# Side-chain changes in a minibinder for an HPt domain

The target is an HPt (histidine phosphotransfer) domain-containing protein from Bacteroidota, possibly just one domain of it. The site is a mostly helical surface where a 94-residue minibinder meets both nonpolar and charged side chains.

Target sequence: MKPARNYNLDYLDELSGGDESFKTEMIRHFIGNSPIVLANLRGFLEDEEWKKFRDEIHKFTPNLNMMGISEIIPVANELERLSEKVIEVDRIPDLYSGFEQHVRMALAELVSDFS

Starting binder: MLELIKKVLKVIKKNPGKNKKREKILYDLVEIVYFLVKDDLDDDDDDDDDEEDLKELAKLFKKLLKAIKKDPDNLEEIFKIRRAIMRVVLRMEQ

Structure prediction before any mutation:
């Protein structure tokens, strides 16, 4: 019935307890904030600012959990690990490309479904 | 921001229990708000009075995160911190 989505609002629905105003506000926050986070991450990656890249991923992860964008969480965790330890950094651009693509896909679905 | 904080405080009041799934969800929610306050504090250059209140909010939200992690069933401590946050929010709305 419902098309498959790259987000899952069960987390948010349980928390909101049927409060549609709260749910809508959290979704709007994610929609507004995520493009800024992605731009920051790209800039930090290009500038090889691994501490800042790690911190931005770390701050973003609870937002991904809240929207149930669960398939990308392992990639977010790996990006955080690599950038925190500054190891295997040659893997980060490809991993981030996949991460960004997936987040933008979920973001587009949320915009379509809730705008 | 202040309206979102008030809604979050309402959610905290409604979360009564030992449900581990709710503990994680609540922690994630509070962490989102904590980072919002920290970001606003870093960018606030319009009102020096709000800066001190934002610093207090950041401290209280950090204390709330620690309290939830230490013992999510200690509702007395969690609600005490919630009330302190509400007092700051109401002061800022004046």
């Amino acid at each position: 019935m419902k098309p498959a989505r790259n987000y899952n609002l069960d987390y948010l629905d349980e928390l909101s307890g049927g409060d549609e105003s709260f749910k809508t506000e959290m979704i709007r926050h994610f929609i507004g904030n995520s493009p800024i986070v992605l731009a920051n991450l790209r800039g930090f990656l290009e500038d090889e600012e691994w501490k800042k890249f790690r911190d931005e991923i770390h701050k973003f992860t609870p937002n991904l959990n809240m929207m149930g964008i669960s398939e990308i969480i392992p990639v977010a965790n790996e990006l955080e690990r690599l950038s925190e330890k500054v190891i295997e950094v040659d893997r980060i651009p490809d991993l981030y490309s996949g991460f960004e693509q997936h987040v933008r896909m979920a973001l587009a679905e949320l915009v379509s479904d809730f705008s | 921001m202040l309206e979102l904080i008030k809604k979050v405080l309402k959610v905290i009041k409604k979360n009564p229990g030992k449900n581990k799934k709710r503990e994680k969800i609540l922690y994630d929610l509070v962490e989102i708000v904590y980072f919002l306050v920290k970001d606003d504090l870093d960018d606030d250059d319009d009102d020096d009075d709000d800066e001190e209140d934002l610093k207090e909010l950041a401290k209280l939200f950090k204390k709330l995160l620690k309290a939830i992690k230490k013992d999510p069933d200690n509702l007395e401590e969690i609600f005490k911190i919630r009330r302190a946050i509400m007092r700051v929010v109401l002061r800022m709305e004046q």

All structures here are modelled, and every effect on binding comes from computation rather than experiment. Each candidate is compared with the template, the best design so far. Changes always refer to binder residues.

## 1. D28P

Binder D28, in helix 2, rests against target P62. With proline here, the binder is predicted to hold the target more loosely.

P28 touches target Y11 instead. Neighboring contacts rearrange, and binder R22 loses its salt bridge to target E14. Proline lacks a backbone NH and probably distorts this interface helix.

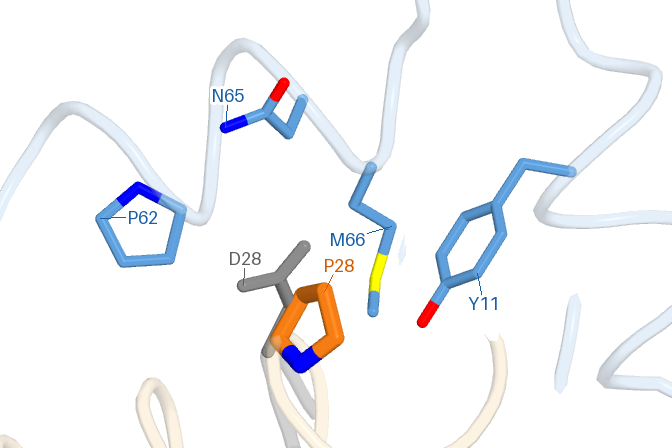
D28P near target Y11, P62, N65 and M66, with the old side chain gray, the new one orange and target residues blue. Only one of the repeated predictions is pictured each time, with dashes for its possible hydrogen bonds; the description keeps to bonds found in a majority of the models.

## 2. L4N

Binder L4, in helix 1, lies against target E25. The L4N variant is predicted to be far less able to bind.

The model finds no reliable placement for it, so its contacts are unknown. Asparagine is polar and a poor helix former, and may weaken both local packing and the helix.

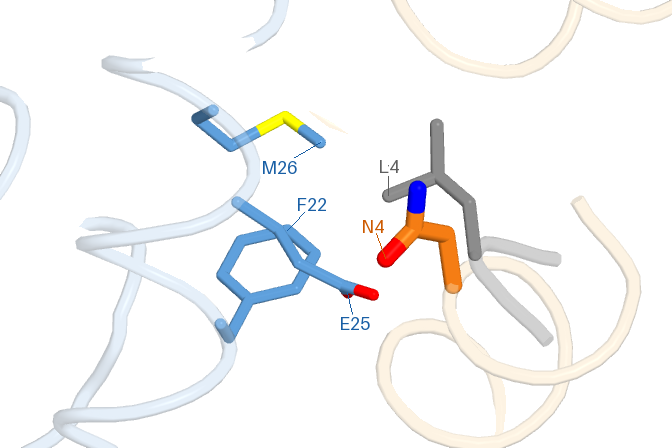
L4N with target F22, E25 and M26.

## 3. N19E

Binder N19 sits in a loop and grazes target E14. The glutamate variant is expected to bind about as well as the template.

E19 makes no lasting contact with the target, so its added charge probably faces solvent.

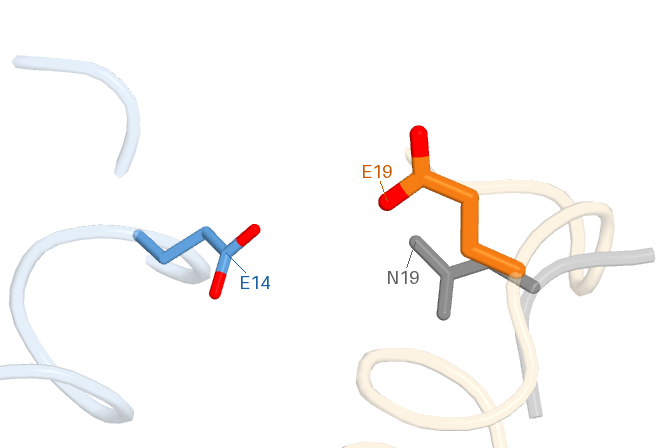
N19E with target E14.

## 4. K24E

Binder K24, in helix 2, only brushes target Y11 and N65. With K24E in place, the binder matches the template in predicted binding.

E24 has no consistent target partner. Tolerance of a charge reversal suggests that the lysine's charge contributes little.

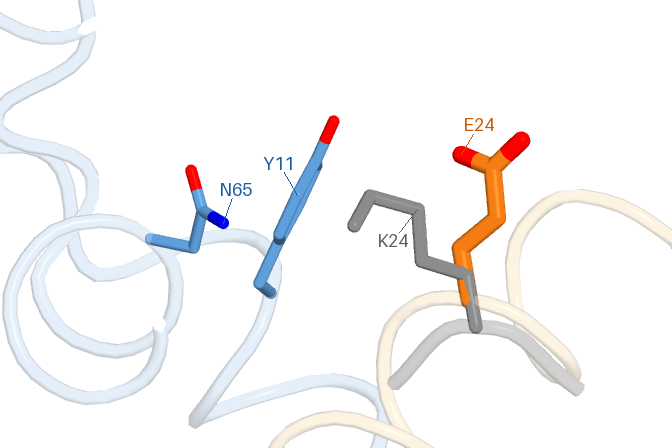
K24E with target Y11 and N65.

## 5. K21Y

Binder K21, in helix 2, forms a salt bridge with target E14. Swapping it for tyrosine doesn't appreciably change modelled binding.

Y21 leans on target Y11. The aromatic contact may offset the lost ion pair, or neither may matter much.

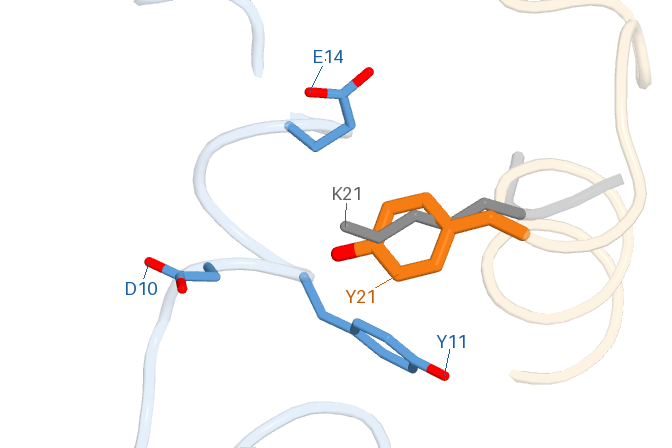
K21Y with target D10, Y11 and E14.

## 6. I25V

Binder I25, in helix 2, nestles among target Y11, E14, L15 and M66. Shortening it to valine does essentially nothing to predicted binding.

V25 loses touch with target E14 but keeps the rest, which suggests that the hydrophobic partners matter more.

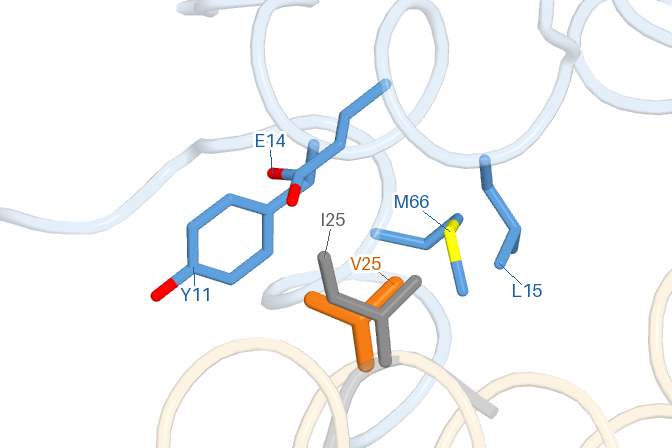
I25V with target Y11, E14, L15 and M66.

## 7. D53L

Binder D53, in helix 3, has no regular contact with the target. With leucine here, the predicted grip is looser.

L53 also stays off the target, but the pose shifts. Binder K7 loses its hydrogen bond to target S21, and binder R22 its salt bridge to target E14. The effect seems indirect, and the contacts do not reveal its cause.

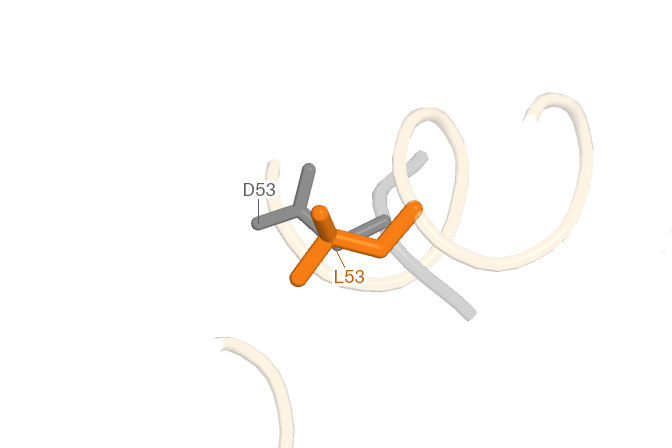
D53L, with the old binder laid onto the new pose and no target residue close enough to draw.

## 8. K24S

Serine replaces binder K24, which skims target Y11 and N65. The model leaves this variant about as able to bind as the template.

S24 makes no persistent target contact. Length appears to matter as little here as charge.

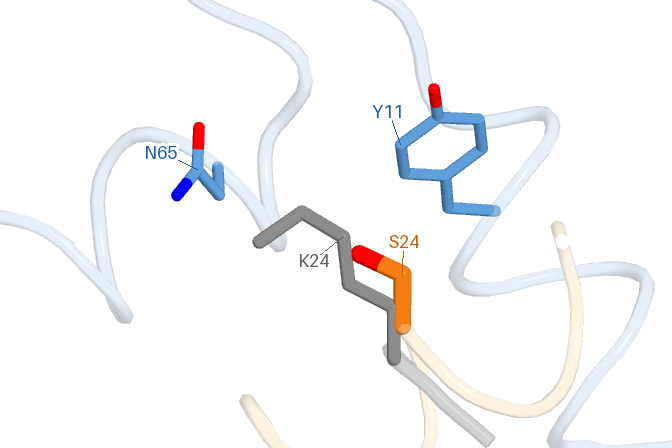
K24S with target Y11 and N65.

## 9. K24R

Arginine keeps the positive charge of binder K24, at the fringe of target Y11 and N65. Predicted binding comes out about the same.

R24 only grazes target N65, so its larger charged group apparently finds no useful partner.

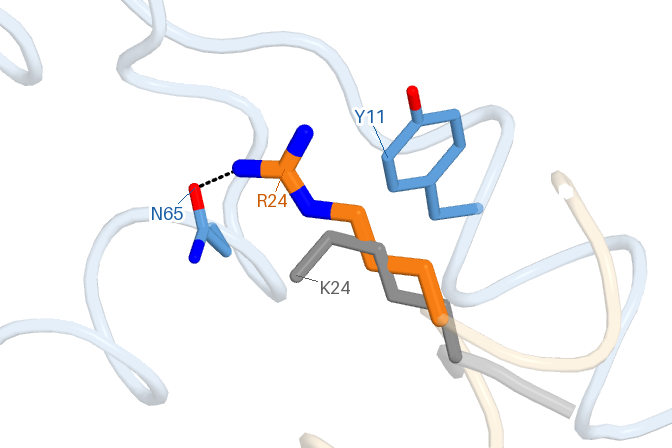
K24R with target Y11 and N65.

## 10. E31A

Binder E31, in helix 2, sits against target P62. With alanine in its place, the binder keeps level with the template in computed binding.

A31 still reaches target P62. The contact probably needs only the base of the side chain.

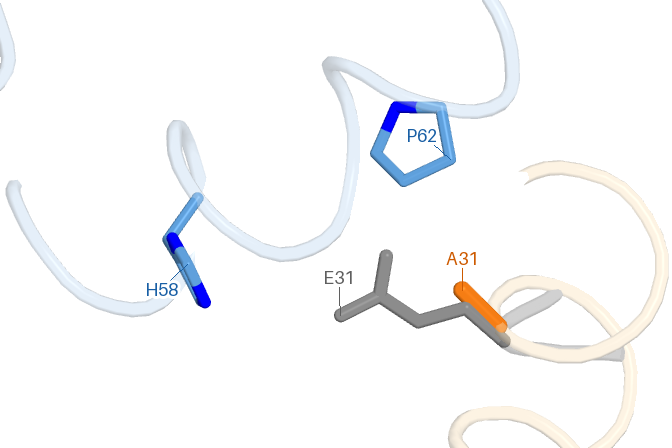
E31A with target H58 and P62.

## 11. K24A

Alanine trims binder K24, lightly touching target Y11 and N65, to a methyl group. This leaves expected binding essentially unchanged.

A24 has no stable target contact. Glutamate, serine, arginine and alanine all fare like lysine, so this side chain seems peripheral.

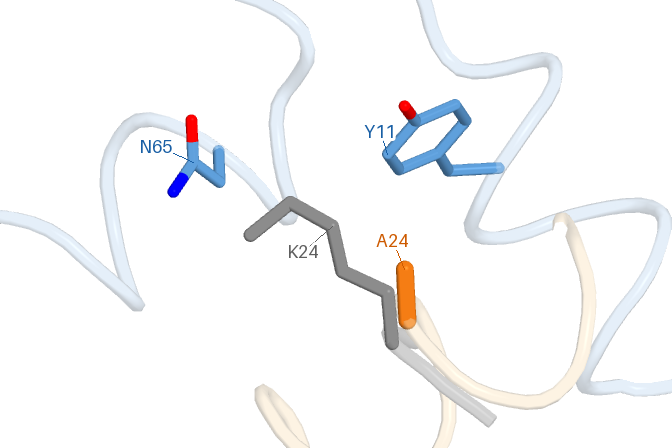
K24A with target Y11 and N65.

## 12. I25M

Methionine replaces binder I25, which contacts target Y11, E14, L15 and M66. The change improves predicted binding, and this candidate becomes the template.

M25 settles against target Y11 and L15, so the gain does not come from additional partners. Isoleucine and valine both branch next to the backbone; unbranched, flexible methionine may fit this surface better and suit the helix more.

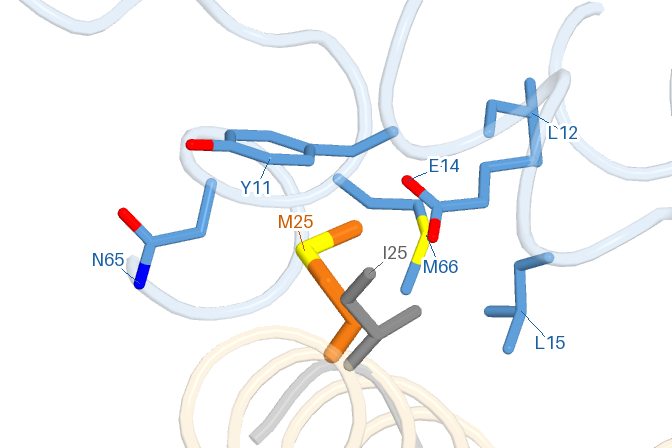
I25M with target Y11, L12, E14, L15, N65 and M66.

## 13. L29A

In the I25M template, binder L29 in helix 2 presses against target L15, F22, M26 and M66. With alanine here, the binder is predicted to bind more tightly, so the template becomes I25M/L29A.

A29 only just reaches target L15 and M66. Helix 1 gains packing, however: binder L4 against target M26 and H29, and binder K7 against target S21. Salt bridges from binder K7 to target E25 and from binder R22 to target E14 disappear. Leucine may have acted as a wedge, with a smaller nonpolar residue letting helix 1 settle closer.

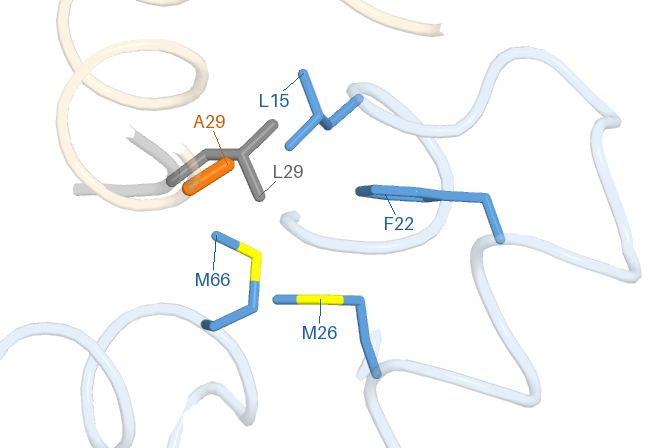
L29A with target L15, F22, M26 and M66.

## 14. K7Q

Binder K7, in helix 1, hydrogen-bonds to target S21 and lies along target S21, F22 and E25. The glutamine variant is predicted to be about equally able to bind, and is not carried forward.

Q7 keeps that packing and hydrogen-bonds to the backbone of target F22 instead. Elsewhere, binder I32 reaches target M26, binder E3 approaches the like-charged target E25, and binder M25 loses a backbone hydrogen bond to target Y11. These shifts may cancel, and a long polar side chain seems sufficient at position 7.

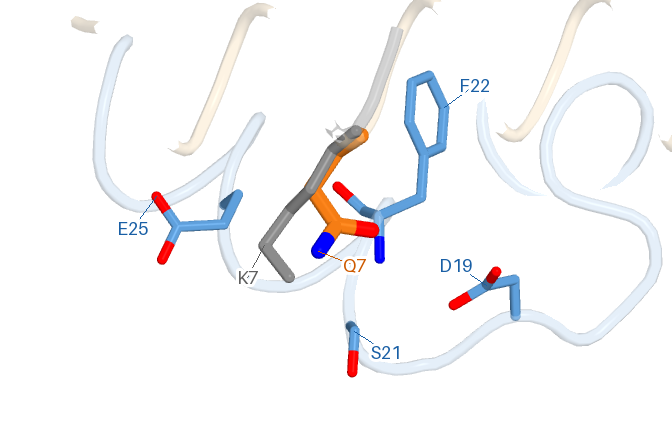
K7Q with target D19, S21, F22 and E25.

## 15. K38E

Binder K38, in helix 2, does not regularly touch the target. The charge-reversed variant binds about the same in the model.

E38 also stays clear, probably leaving either charge exposed to water.

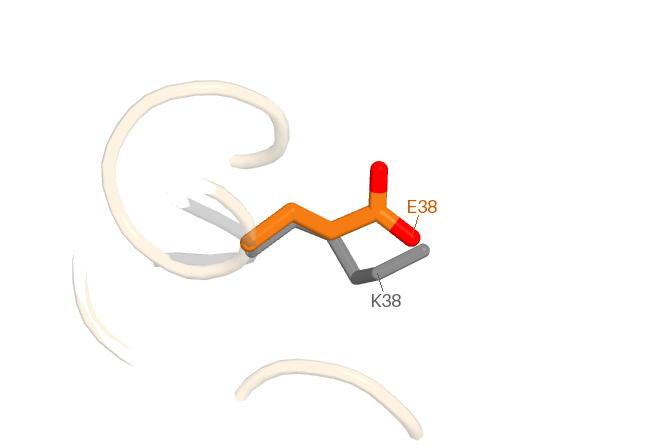
K38E, with no target residue close enough to draw.

## 16. A29N

Binder A29 lightly touches target L15 and M66. With asparagine in its place, the binder falls far below the template in predicted binding.

No dependable pose emerges. Asparagine would probably bury a polar amide against a hydrophobic patch, while adding back bulk and weakening the helix.

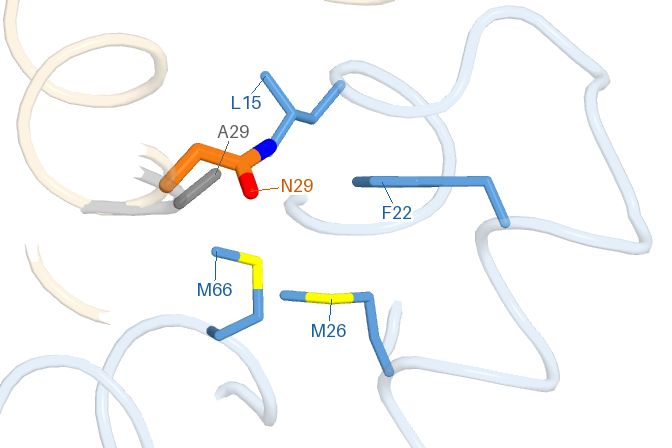
A29N with target L15, F22, M26 and M66.

## The best design

The best design carries I25M/L29A. Its predicted binding is far better than that of the starting binder, and its interface is modelled with confidence.

Final binder: MLELIKKVLKVIKKNPGKNKKREKMLYDAVEIVYFLVKDDLDDDDDDDDDEEDLKELAKLFKKLLKAIKKDPDNLEEIFKIRRAIMRVVLRMEQ

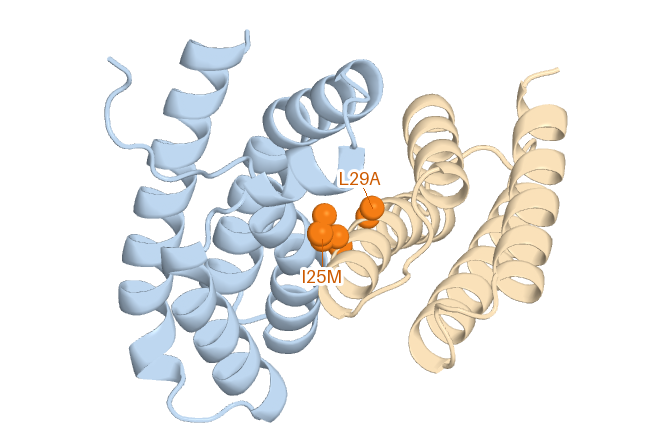
The final complex, with the target pale blue, the binder pale orange and the side chains changed by I25M/L29A as orange spheres.

## What this target wants

The predictions favor a nonpolar center built from binder helices 1 and 2. At binder position 25, methionine against target Y11 and L15 beats isoleucine, while valine offers no gain. Position 29, facing the patch of target L15, F22, M26 and M66, does best small and nonpolar. Position 4 prefers leucine to asparagine and lies against target E25, M26 and H29.

Other nonpolar contacts are modelled but untested: binder V11 on target L15 and F22, binder I32 on target P62, N63 and M66, binder F35 on target K59, and binder L36 on target H29. Also untested are the salt bridges from binder K10 and K14 to target D19 and from binder D39 to target K59.

The polar rim appears more forgiving. Binder position 7 accepts lysine or glutamine, 21 lysine or tyrosine, and 31 glutamate or alanine, while 19, 24 and 38 tolerate every change tried. Binder D28 touches target P62 and hydrogen-bonds to target Y11 in the final model.

The predictions argue most strongly against asparagine at binder positions 4 and 29. They also disfavor proline at 28 and leucine at 53, even though position 53 lies off the interface.